The target is large ribosomal subunit protein bL9 from the Bacteroidota/Chlorobiota group, possibly just one domain of it. The site runs along a helical stretch rich in lysine, arginine and alanine, and takes in neighbouring strands and loops.

Target sequence: MKVILTEDHDTLGIKGDLVEVKPGYGQNYLIPRQMAVVATKSTIKRYAEERRQAAHKIEAARGNAEKLAARLNGTEILIPVRTGEEGRLFGTVTTQQITDELTALGYDIDRRKVSLAEDIKTVGEYPATVRIHPEITSEITIKVVAEEESV

Starting design, a 66-residue minibinder with two helices joined by an acidic loop: GPPSYSPSDDYAALKAINAGLEELVEALDEDDGDDDDDDEEVEDDEILIKLNFYMRMFEELYKRLQ

Structure prediction before any mutation:
Amino acid sequence: MKVILTEDHDTLGIKGDLVEVKPGYGQNYLIPRQMAVVATKSTIKRYAEERRQAAHKIEAARGNAEKLAARLNGTEILIPVRTGEEGRLFGTVTTQQITDELTALGYDIDRRKVSLAEDIKTVGEYPATVRIHPEITSEITIKVVAEEESV
Amino acid sequence: GPPSYSPSDDYAALKAINAGLEELVEALDEDDGDDDDDDEEVEDDEILIKLNFYMRMFEELYKRLQ
């Protein structure tokens, strides 16, 4: 009998494979355990439709990522920091600080997607890379400025 | 700009594979003559071989694009 696997199987194949099995194995083991369905016109149509919907979701996610990247690219964020002599920082600017500023601007970015090319040790302008999607990145400018002290 | 490469070719391939699946499903519907949920096992080995090829290719590309 011919069946469509609904999950990965050690010896028969991967989820979605159309395989031929012994009728007893399919009828008494695979199907009752929801590991496969009979390959009929209705099940084939259902599984093709599920793939169409999955492809649409992937395209939509890519399209949304491209729109976000276009908005974010070239964005400048300002990070006031405490400094010592000659504009040297008492610490560093972290990706969490950058992400917090991006959130304040209305962007929903995971801090793990933000990369700095070098450690920020002085005031100045620094490029940062934001990975929005596996192939889609944006470059932003980090303006590190000295925080003014009152008094 | 982007730092490495673009998998836009993989997205195009995914769309082409899905279009091929839709064509084969439509061929099944034409043979049925009725759009009802028939539970009869498909007997056209050529269509099933092509369906299995497209389904496997889809799953491989889908995993890469997640």

Nothing here is measured at the bench: all structures and effects on binding are computed. Each variant is compared with the baseline, the best design so far, which at first is the starting design.

In the presence of glutamate in place of Leu48, histidine in place of Arg56 and aspartate in place of Glu59, all in the binder's second helix, predicted binding appears unaffected. Glu48 still lies against the target's Lys2 and Leu18 and adds a salt bridge to the lysine. His56 trades a salt bridge with the target's Asp17 for a hydrogen bond, while Asp59 keeps the pairing with the target's Arg51. Gain and loss may cancel. The baseline stays.

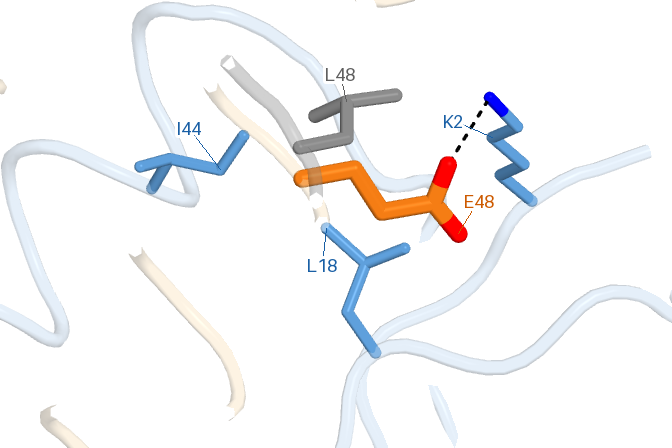
Glutamate in place of Leu48 near the target's Lys2, Leu18 and Ile44, with the old side chain gray, the new one orange and target residues blue. These views use one predicted model apiece and draw its polar contacts as dashes; only those that persist from model to model count as bonds in the text.

The sequence containing alanine in place of Tyr11, arginine in place of Leu14 and glutamate in place of Leu51 is predicted to bind far more loosely. No reliable bound arrangement emerges. In the baseline, Tyr11 rests on the target's Ile58 and Arg62 and hydrogen-bonds to its His133, while the leucines cover the target's Ala55 and Ile44. Putting charges against those nonpolar spots is a plausible cause, though the substitutions cannot be separated. None is kept.

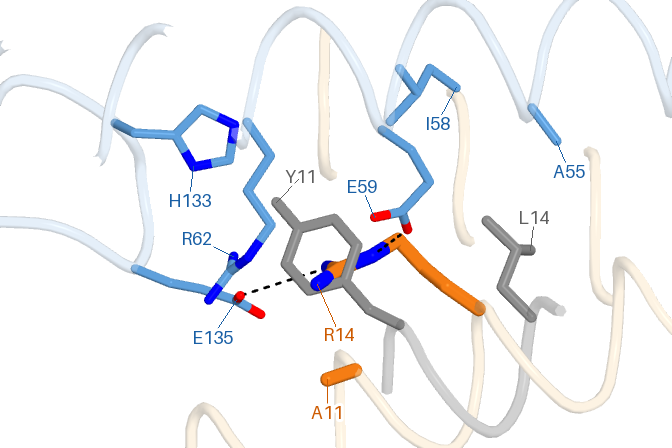
Arginine in place of Leu14 and alanine in place of Tyr11, with the target's Ala55, Ile58, Arg62 and His133.

The binder bearing aspartate in place of Tyr11, methionine in place of Glu22 and histidine in place of Arg56 is expected to stick about as well as the baseline. Asp11 replaces the ring's contacts with a salt bridge to the target's Arg62, so tyrosine seems dispensable here. Met22 leans on the target's Arg52 without the former charge pairing, and His56 touches the target's Ile14 and hydrogen-bonds to its Asp17. The baseline is unchanged.

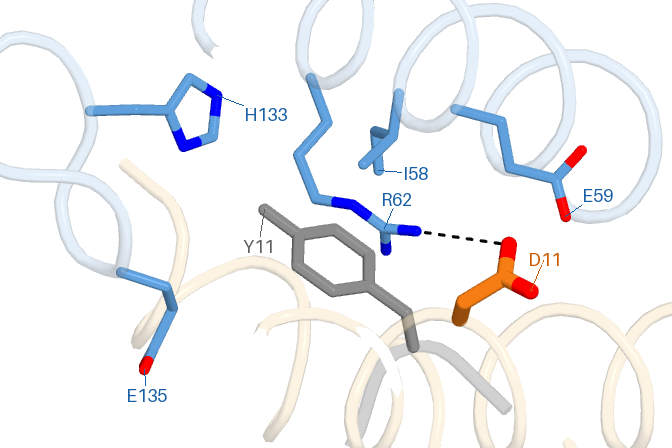
Aspartate in place of Tyr11, with the target's Ile58, Arg62 and His133.

Honestly, the variant with serine in place of Asp31, glutamate in place of Asp35 and tyrosine in place of Phe58 looks like a step backward in predicted binding. The first two positions have little or no contact either way. In the second helix, Tyr58 stays on the target's Arg51 but moves from its Ala55 to its Ala54, which the binder's Tyr62 stops touching. The added hydroxyl may fit poorly on this alanine-rich surface. The variant is dropped.

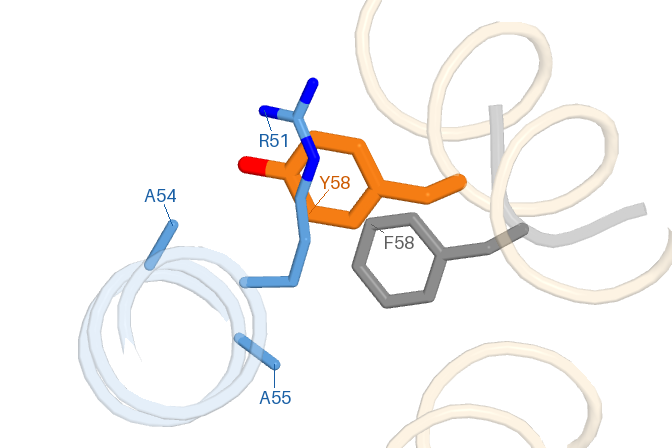
Tyrosine in place of Phe58, with the target's Arg51, Ala54 and Ala55.

With threonine in place of Pro7, glutamate in place of Asp38 and phenylalanine in place of Met55, the model suggests binding is likely to be better. Met55 reached only the target's Arg51, whereas the broad ring also covers its Leu18, Tyr47 and Ala48. In the binder's loop, Glu38 turns a glancing contact into backbone hydrogen bonds with the target's Lys41 and Ser42 and a salt bridge with its Lys45. Thr7 adds a backbone hydrogen bond to the target's Glu135. Each could contribute, and all enter the baseline.

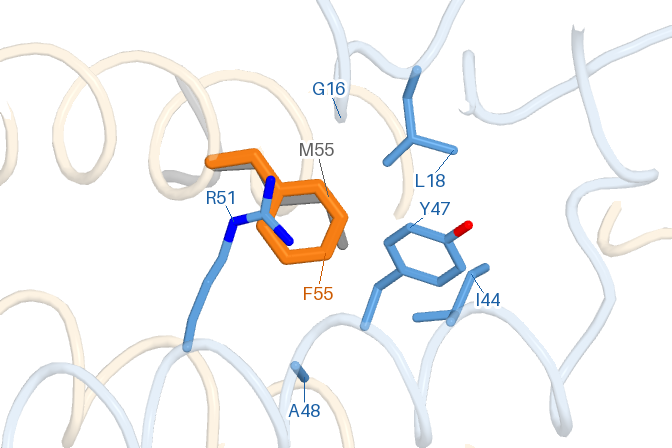
Phenylalanine in place of Met55, with the target's Leu18, Tyr47, Ala48 and Arg51.

For alanine in place of Glu40 and isoleucine in place of Leu51, the model expects binding to rise. Loop position 40 only grazes the target before and after, and Ile51 sits against the target's Ile44 as leucine did. The binder's Leu14 and Leu21 actually lose contacts, so the contacts do not explain the gain. Both substitutions are carried forward.

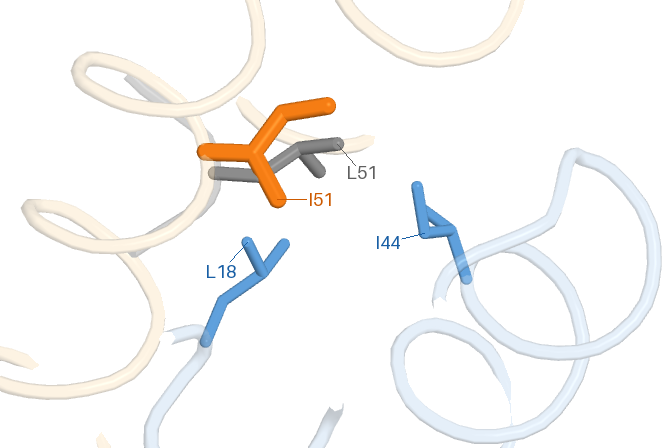
Isoleucine in place of Leu51, with the target's Leu18 and Ile44.

In the presence of tyrosine in place of Ala40, methionine in place of Val42 and isoleucine in place of Tyr62, modelled binding appears greatly diminished. Val42 made a backbone hydrogen bond with the target's Ala39 and nestled against its Thr40, Lys41 and Ile44. Neither Met42 nor Tyr40 holds a lasting contact, and the binder's Glu38 loses its backbone bonds to the target's Lys41 and Ser42 along with its salt bridge. Ile62 keeps the target's Ile58 but not its Ala54. The bulkier residues probably unseat the loop. The baseline stands.

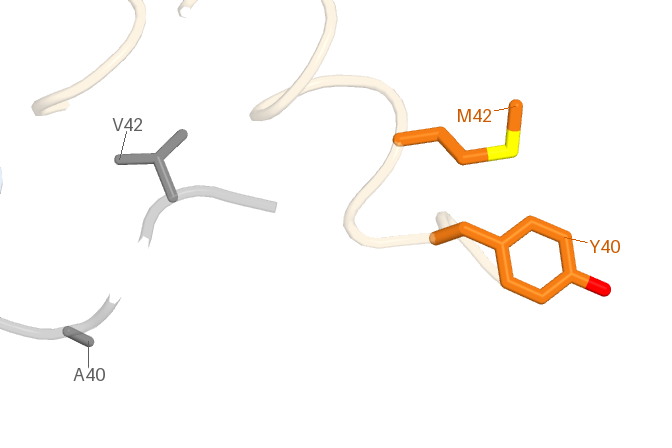
Methionine in place of Val42 and tyrosine in place of Ala40, with the old binder laid onto the new pose and no target residue near enough to draw.

The sequence containing leucine in place of Val25, glycine in place of Asp35 and aspartate in place of Glu59 is predicted to bind more tightly. Leu25, in the first helix, lies along the target's Lys45 as valine did. Asp59 retains the salt bridge to the target's Arg51 but approaches its like-charged Asp17. Gly35 makes no lasting contact, though its flexibility could help the loop settle. The contacts offer no clear cause. This becomes the baseline.

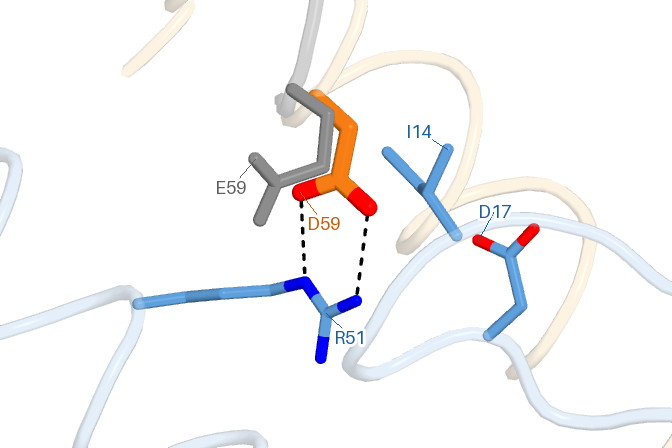
Aspartate in place of Glu59, with the target's Ile14, Asp17 and Arg51.

The binder bearing lysine in place of Glu41, glycine in place of Leu48 and glutamate in place of Leu65 is expected to stick far worse than the baseline. Lys41 in the binder's loop still touches the target's Val38 but loses the hydrogen bond to the backbone of its Lys2. Gly48 all but gives up the target's Lys2 and Leu18, and glycine also tends to destabilize helices. Glu65 meets the target's nonpolar Ile58, and the binder's Thr7 lets go of the target's Glu135. Blame may be shared, and nothing is kept.

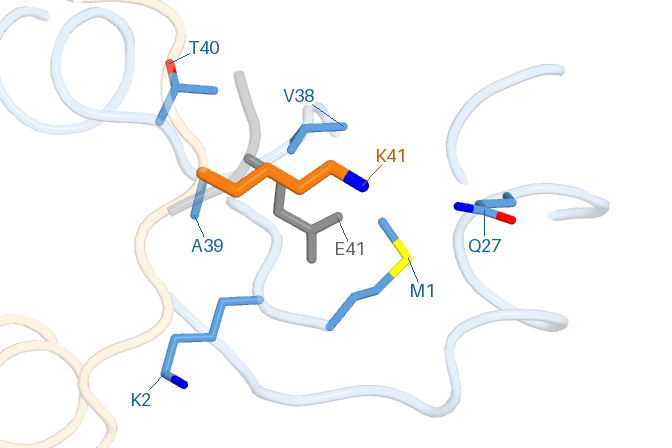
Lysine in place of Glu41, with the target's Met1, Lys2 and Val38.

Honestly, the variant with valine in place of Ser6, phenylalanine in place of Leu25 and isoleucine in place of Val42 looks like a step backward in the prediction. Val6 lacks the hydroxyl to repeat serine's hydrogen bond with the target's Glu135. Phe25 spreads beyond the target's Lys45 onto its Ile44 and Ala48, while Ile42 keeps its backbone bond but loses that same Ile44. The ring may crowd the loop, so more contact need not mean a better fit. The baseline remains.

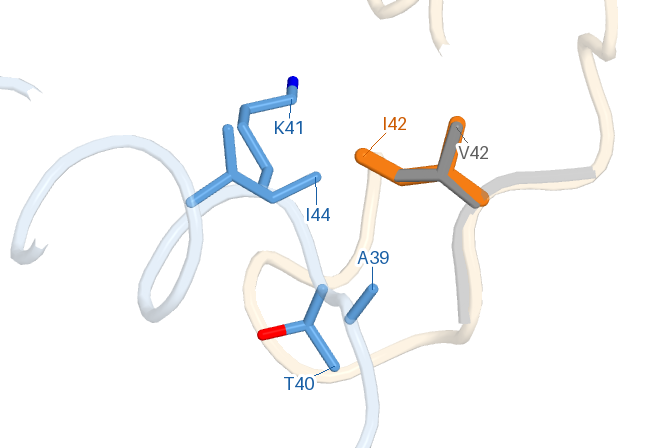
Isoleucine in place of Val42, with the target's Ala39, Thr40, Lys41 and Ile44.

With threonine in place of Ile17 and isoleucine in place of Leu21, predicted binding is likely to be comparable. Neither first-helix position has a lasting contact in the baseline, and afterwards Ile21 merely brushes the target's Ala48. Both seem peripheral to the interface, and neither substitution is adopted.

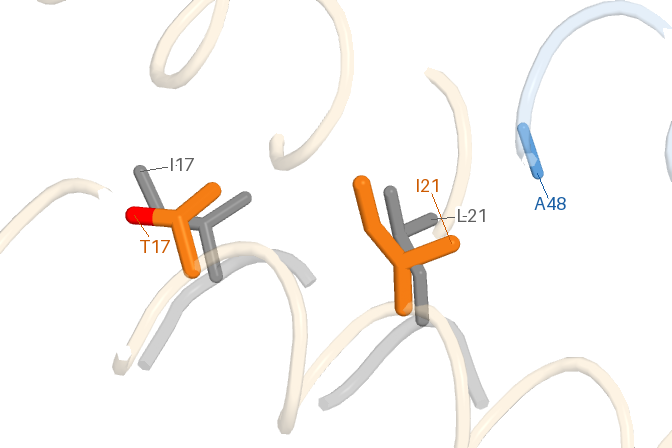
Isoleucine in place of Leu21 and threonine in place of Ile17, with the target's Ala48.

For serine in place of Glu38, methionine in place of Phe55 and lysine in place of Leu65, the model expects binding to fall sharply. Ser38 loses the backbone hydrogen bonds and the salt bridge that held the loop, and Met55 leaves the target's Leu18 and Tyr47. Lys65 lies on the target's Ile58 and pairs with its Glu135, but this apparently cannot offset the losses. The variant is set aside.

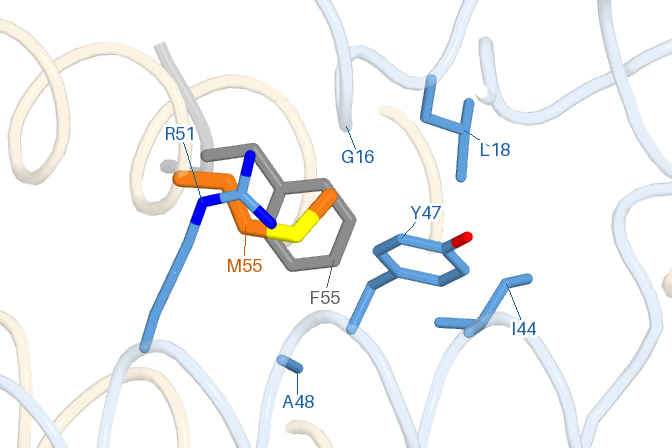
Methionine in place of Phe55, with the target's Leu18, Tyr47, Ala48 and Arg51.

In the presence of serine in place of Thr7, arginine in place of Asn52 and isoleucine in place of Leu61, computed binding appears enhanced. Ser7 keeps a hydrogen bond to the target's Glu135 but drops the one to its Arg62. The binder's Arg52 rests on the target's Leu18 without asparagine's bond to that backbone, and position 61 stays out of contact. Elsewhere, the binder's Leu14 regains the target's Ala55 and its Asp59 touches the target's Ile14. A subtle improvement in seating is possible, but the direct contacts do not account for the result. All three join the baseline.

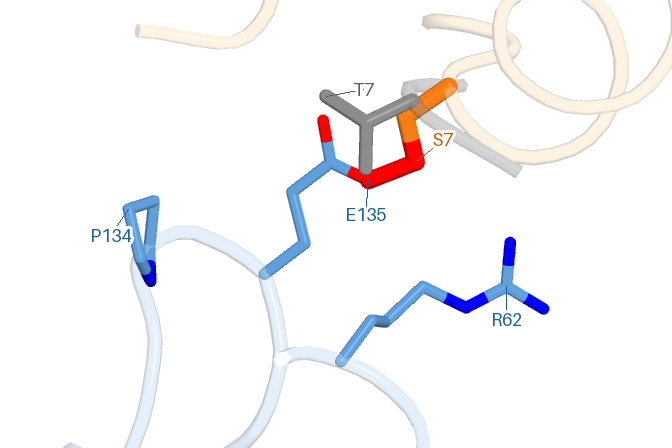
Serine in place of Thr7, with the target's Arg62, Pro134 and Glu135.

The sequence containing glutamate in place of Asn18 and isoleucine in place of Tyr62 is predicted to bind with much the same tightness. Glu18 stays against the target's Arg52 and gains a hydrogen bond to its His56, but nears its like-charged Glu59. Ile62 again keeps only the target's Ile58. Its tolerance here points to the loop substitutions as the likelier problem when it appeared beside Tyr40 and Met42. The baseline holds.

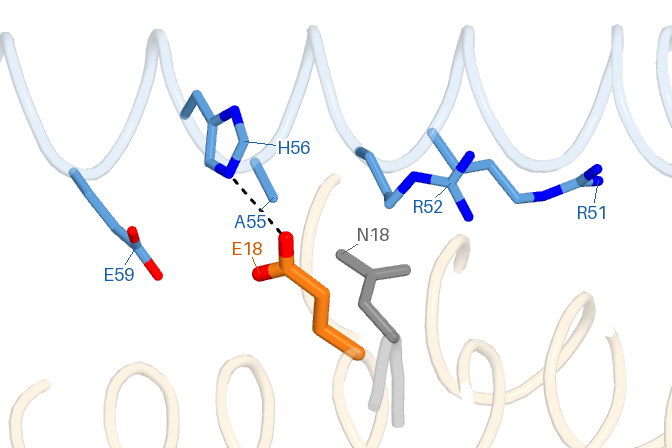
Glutamate in place of Asn18, with the target's Arg52, His56 and Glu59.

The binder bearing phenylalanine in place of Tyr5, alanine in place of Asp32 and methionine in place of Phe55 is expected to stick worse than the baseline. Phe5 picks up the target's Glu66 and Ile136, and Ala32 settles against its Lys41. Met55 once more uncovers the target's Leu18 and Tyr47, this time with the binder's Glu38 intact, which strengthens the case for the ring without isolating it. These substitutions are discarded.

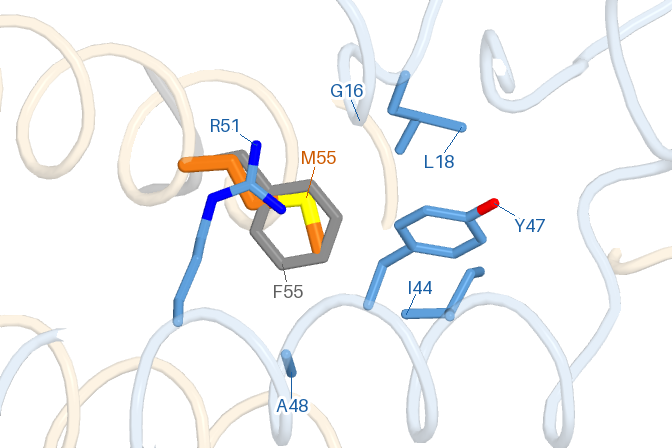
Methionine in place of Phe55, with the target's Leu18, Tyr47, Ala48 and Arg51.

Honestly, the variant with threonine in place of Val42, aspartate in place of Phe55 and tryptophan in place of Tyr62 looks like a large step backward in predicted binding. The binder shifts on the target. Thr42, valine-shaped but polar, loses its hold, and the binder's Glu38 loses contacts with the target's Thr40 and Lys41. Asp55 exchanges broad nonpolar coverage for a salt bridge with the target's Arg51, while Trp62 retains only its Ile58. Polar groups seem poor replacements at 42 and 55. The baseline is retained.

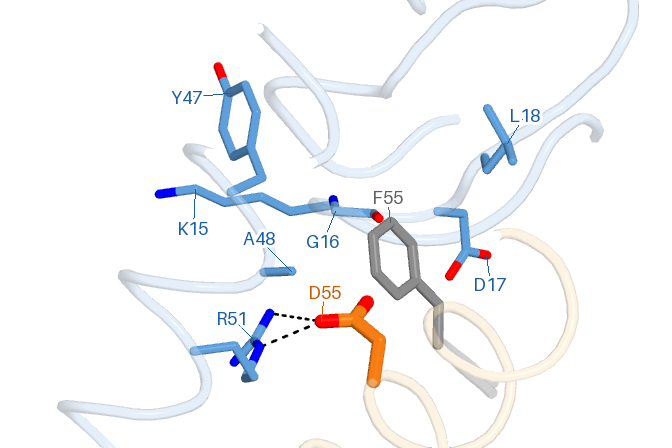
Aspartate in place of Phe55, with the target's Leu18, Tyr47, Ala48 and Arg51.

With aspartate in place of Glu38 and glutamate in place of Ala40, modelled binding is likely to be comparable. The shorter Asp38 loses the salt bridge to the target's Lys45 yet preserves the backbone hydrogen bonds, and position 40 remains marginal. Seating of the loop's backbone may therefore matter more than that charge pair. Neither substitution is kept.

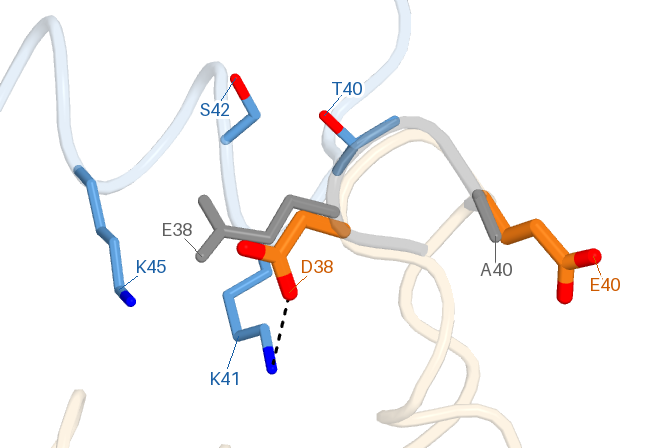
Aspartate in place of Glu38 and glutamate in place of Ala40, with the target's Thr40, Lys41, Ser42 and Lys45.

For threonine in place of Ser7, leucine in place of Asn18 and isoleucine in place of Glu41, the model expects binding to hold. Thr7 preserves the hydrogen bond to the target's Glu135, Leu18 of the binder extends from the target's Arg52 to its Arg51, and Ile41 touches the target's Val38 as glutamate did. These positions seem accommodating, and the baseline does not change.

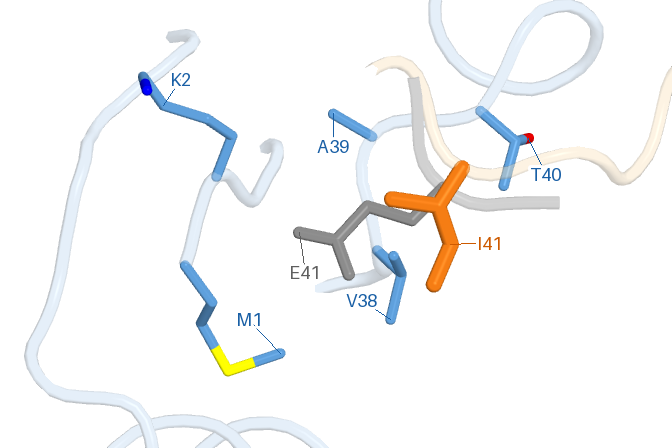
Isoleucine in place of Glu41, with the target's Met1, Lys2 and Val38.

The best design overall is the baseline established when Ser7, Arg52 and Ile61 entered the binder. It also carries Leu25, Gly35, Glu38, Ala40, Ile51, Phe55 and Asp59. Its predicted binding is far better than the starting design's, and its interface is modelled with confidence.

Final sequence: GPPSYSSSDDYAALKAINAGLEELLEALDEDDGDGDDEDAEVEDDEILIKIRFYFRMFDEIYKRLQ

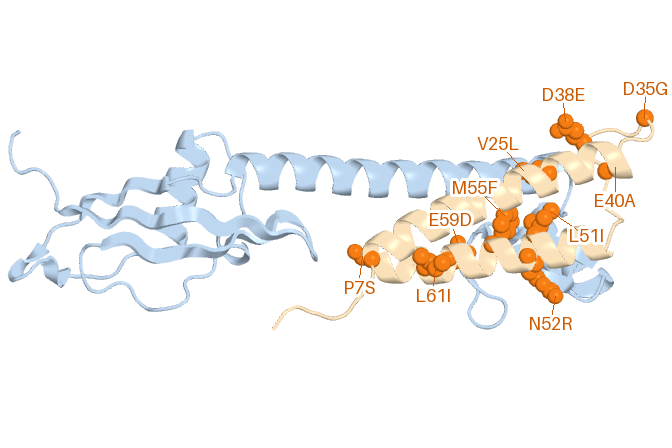
The final complex, with the target pale blue, the binder pale orange and side chains that differ from the start as orange spheres.

For this target, the predictions favor a nonpolar core and a well-seated loop, though every substitution was tested in company. The core has the binder's Phe55 across the target's Leu18, Tyr47, Ala48 and Arg51, supported by Phe58 and by aliphatic side chains at 14 and 51. The loop does best with valine at 42 against the target's Ile44, and an acidic residue at 38 whose backbone bonds to the target's Lys41 and Ser42. Around these, the binder's Asp29, Asp45 and Asp59 pair with the target's Lys45, Lys2 and Arg51, and a small hydroxyl side chain at 7 meets the target's Glu135. Binder positions 18 and 62 tolerate some variety.

The predictions argue against charges at binder positions 14, 51 and 55, methionine at 55, glycine at 48, serine at 38 and the replacements tried for Val42. A new salt bridge is not expected to repay the loss of nonpolar coverage or of the loop's backbone hydrogen bonds.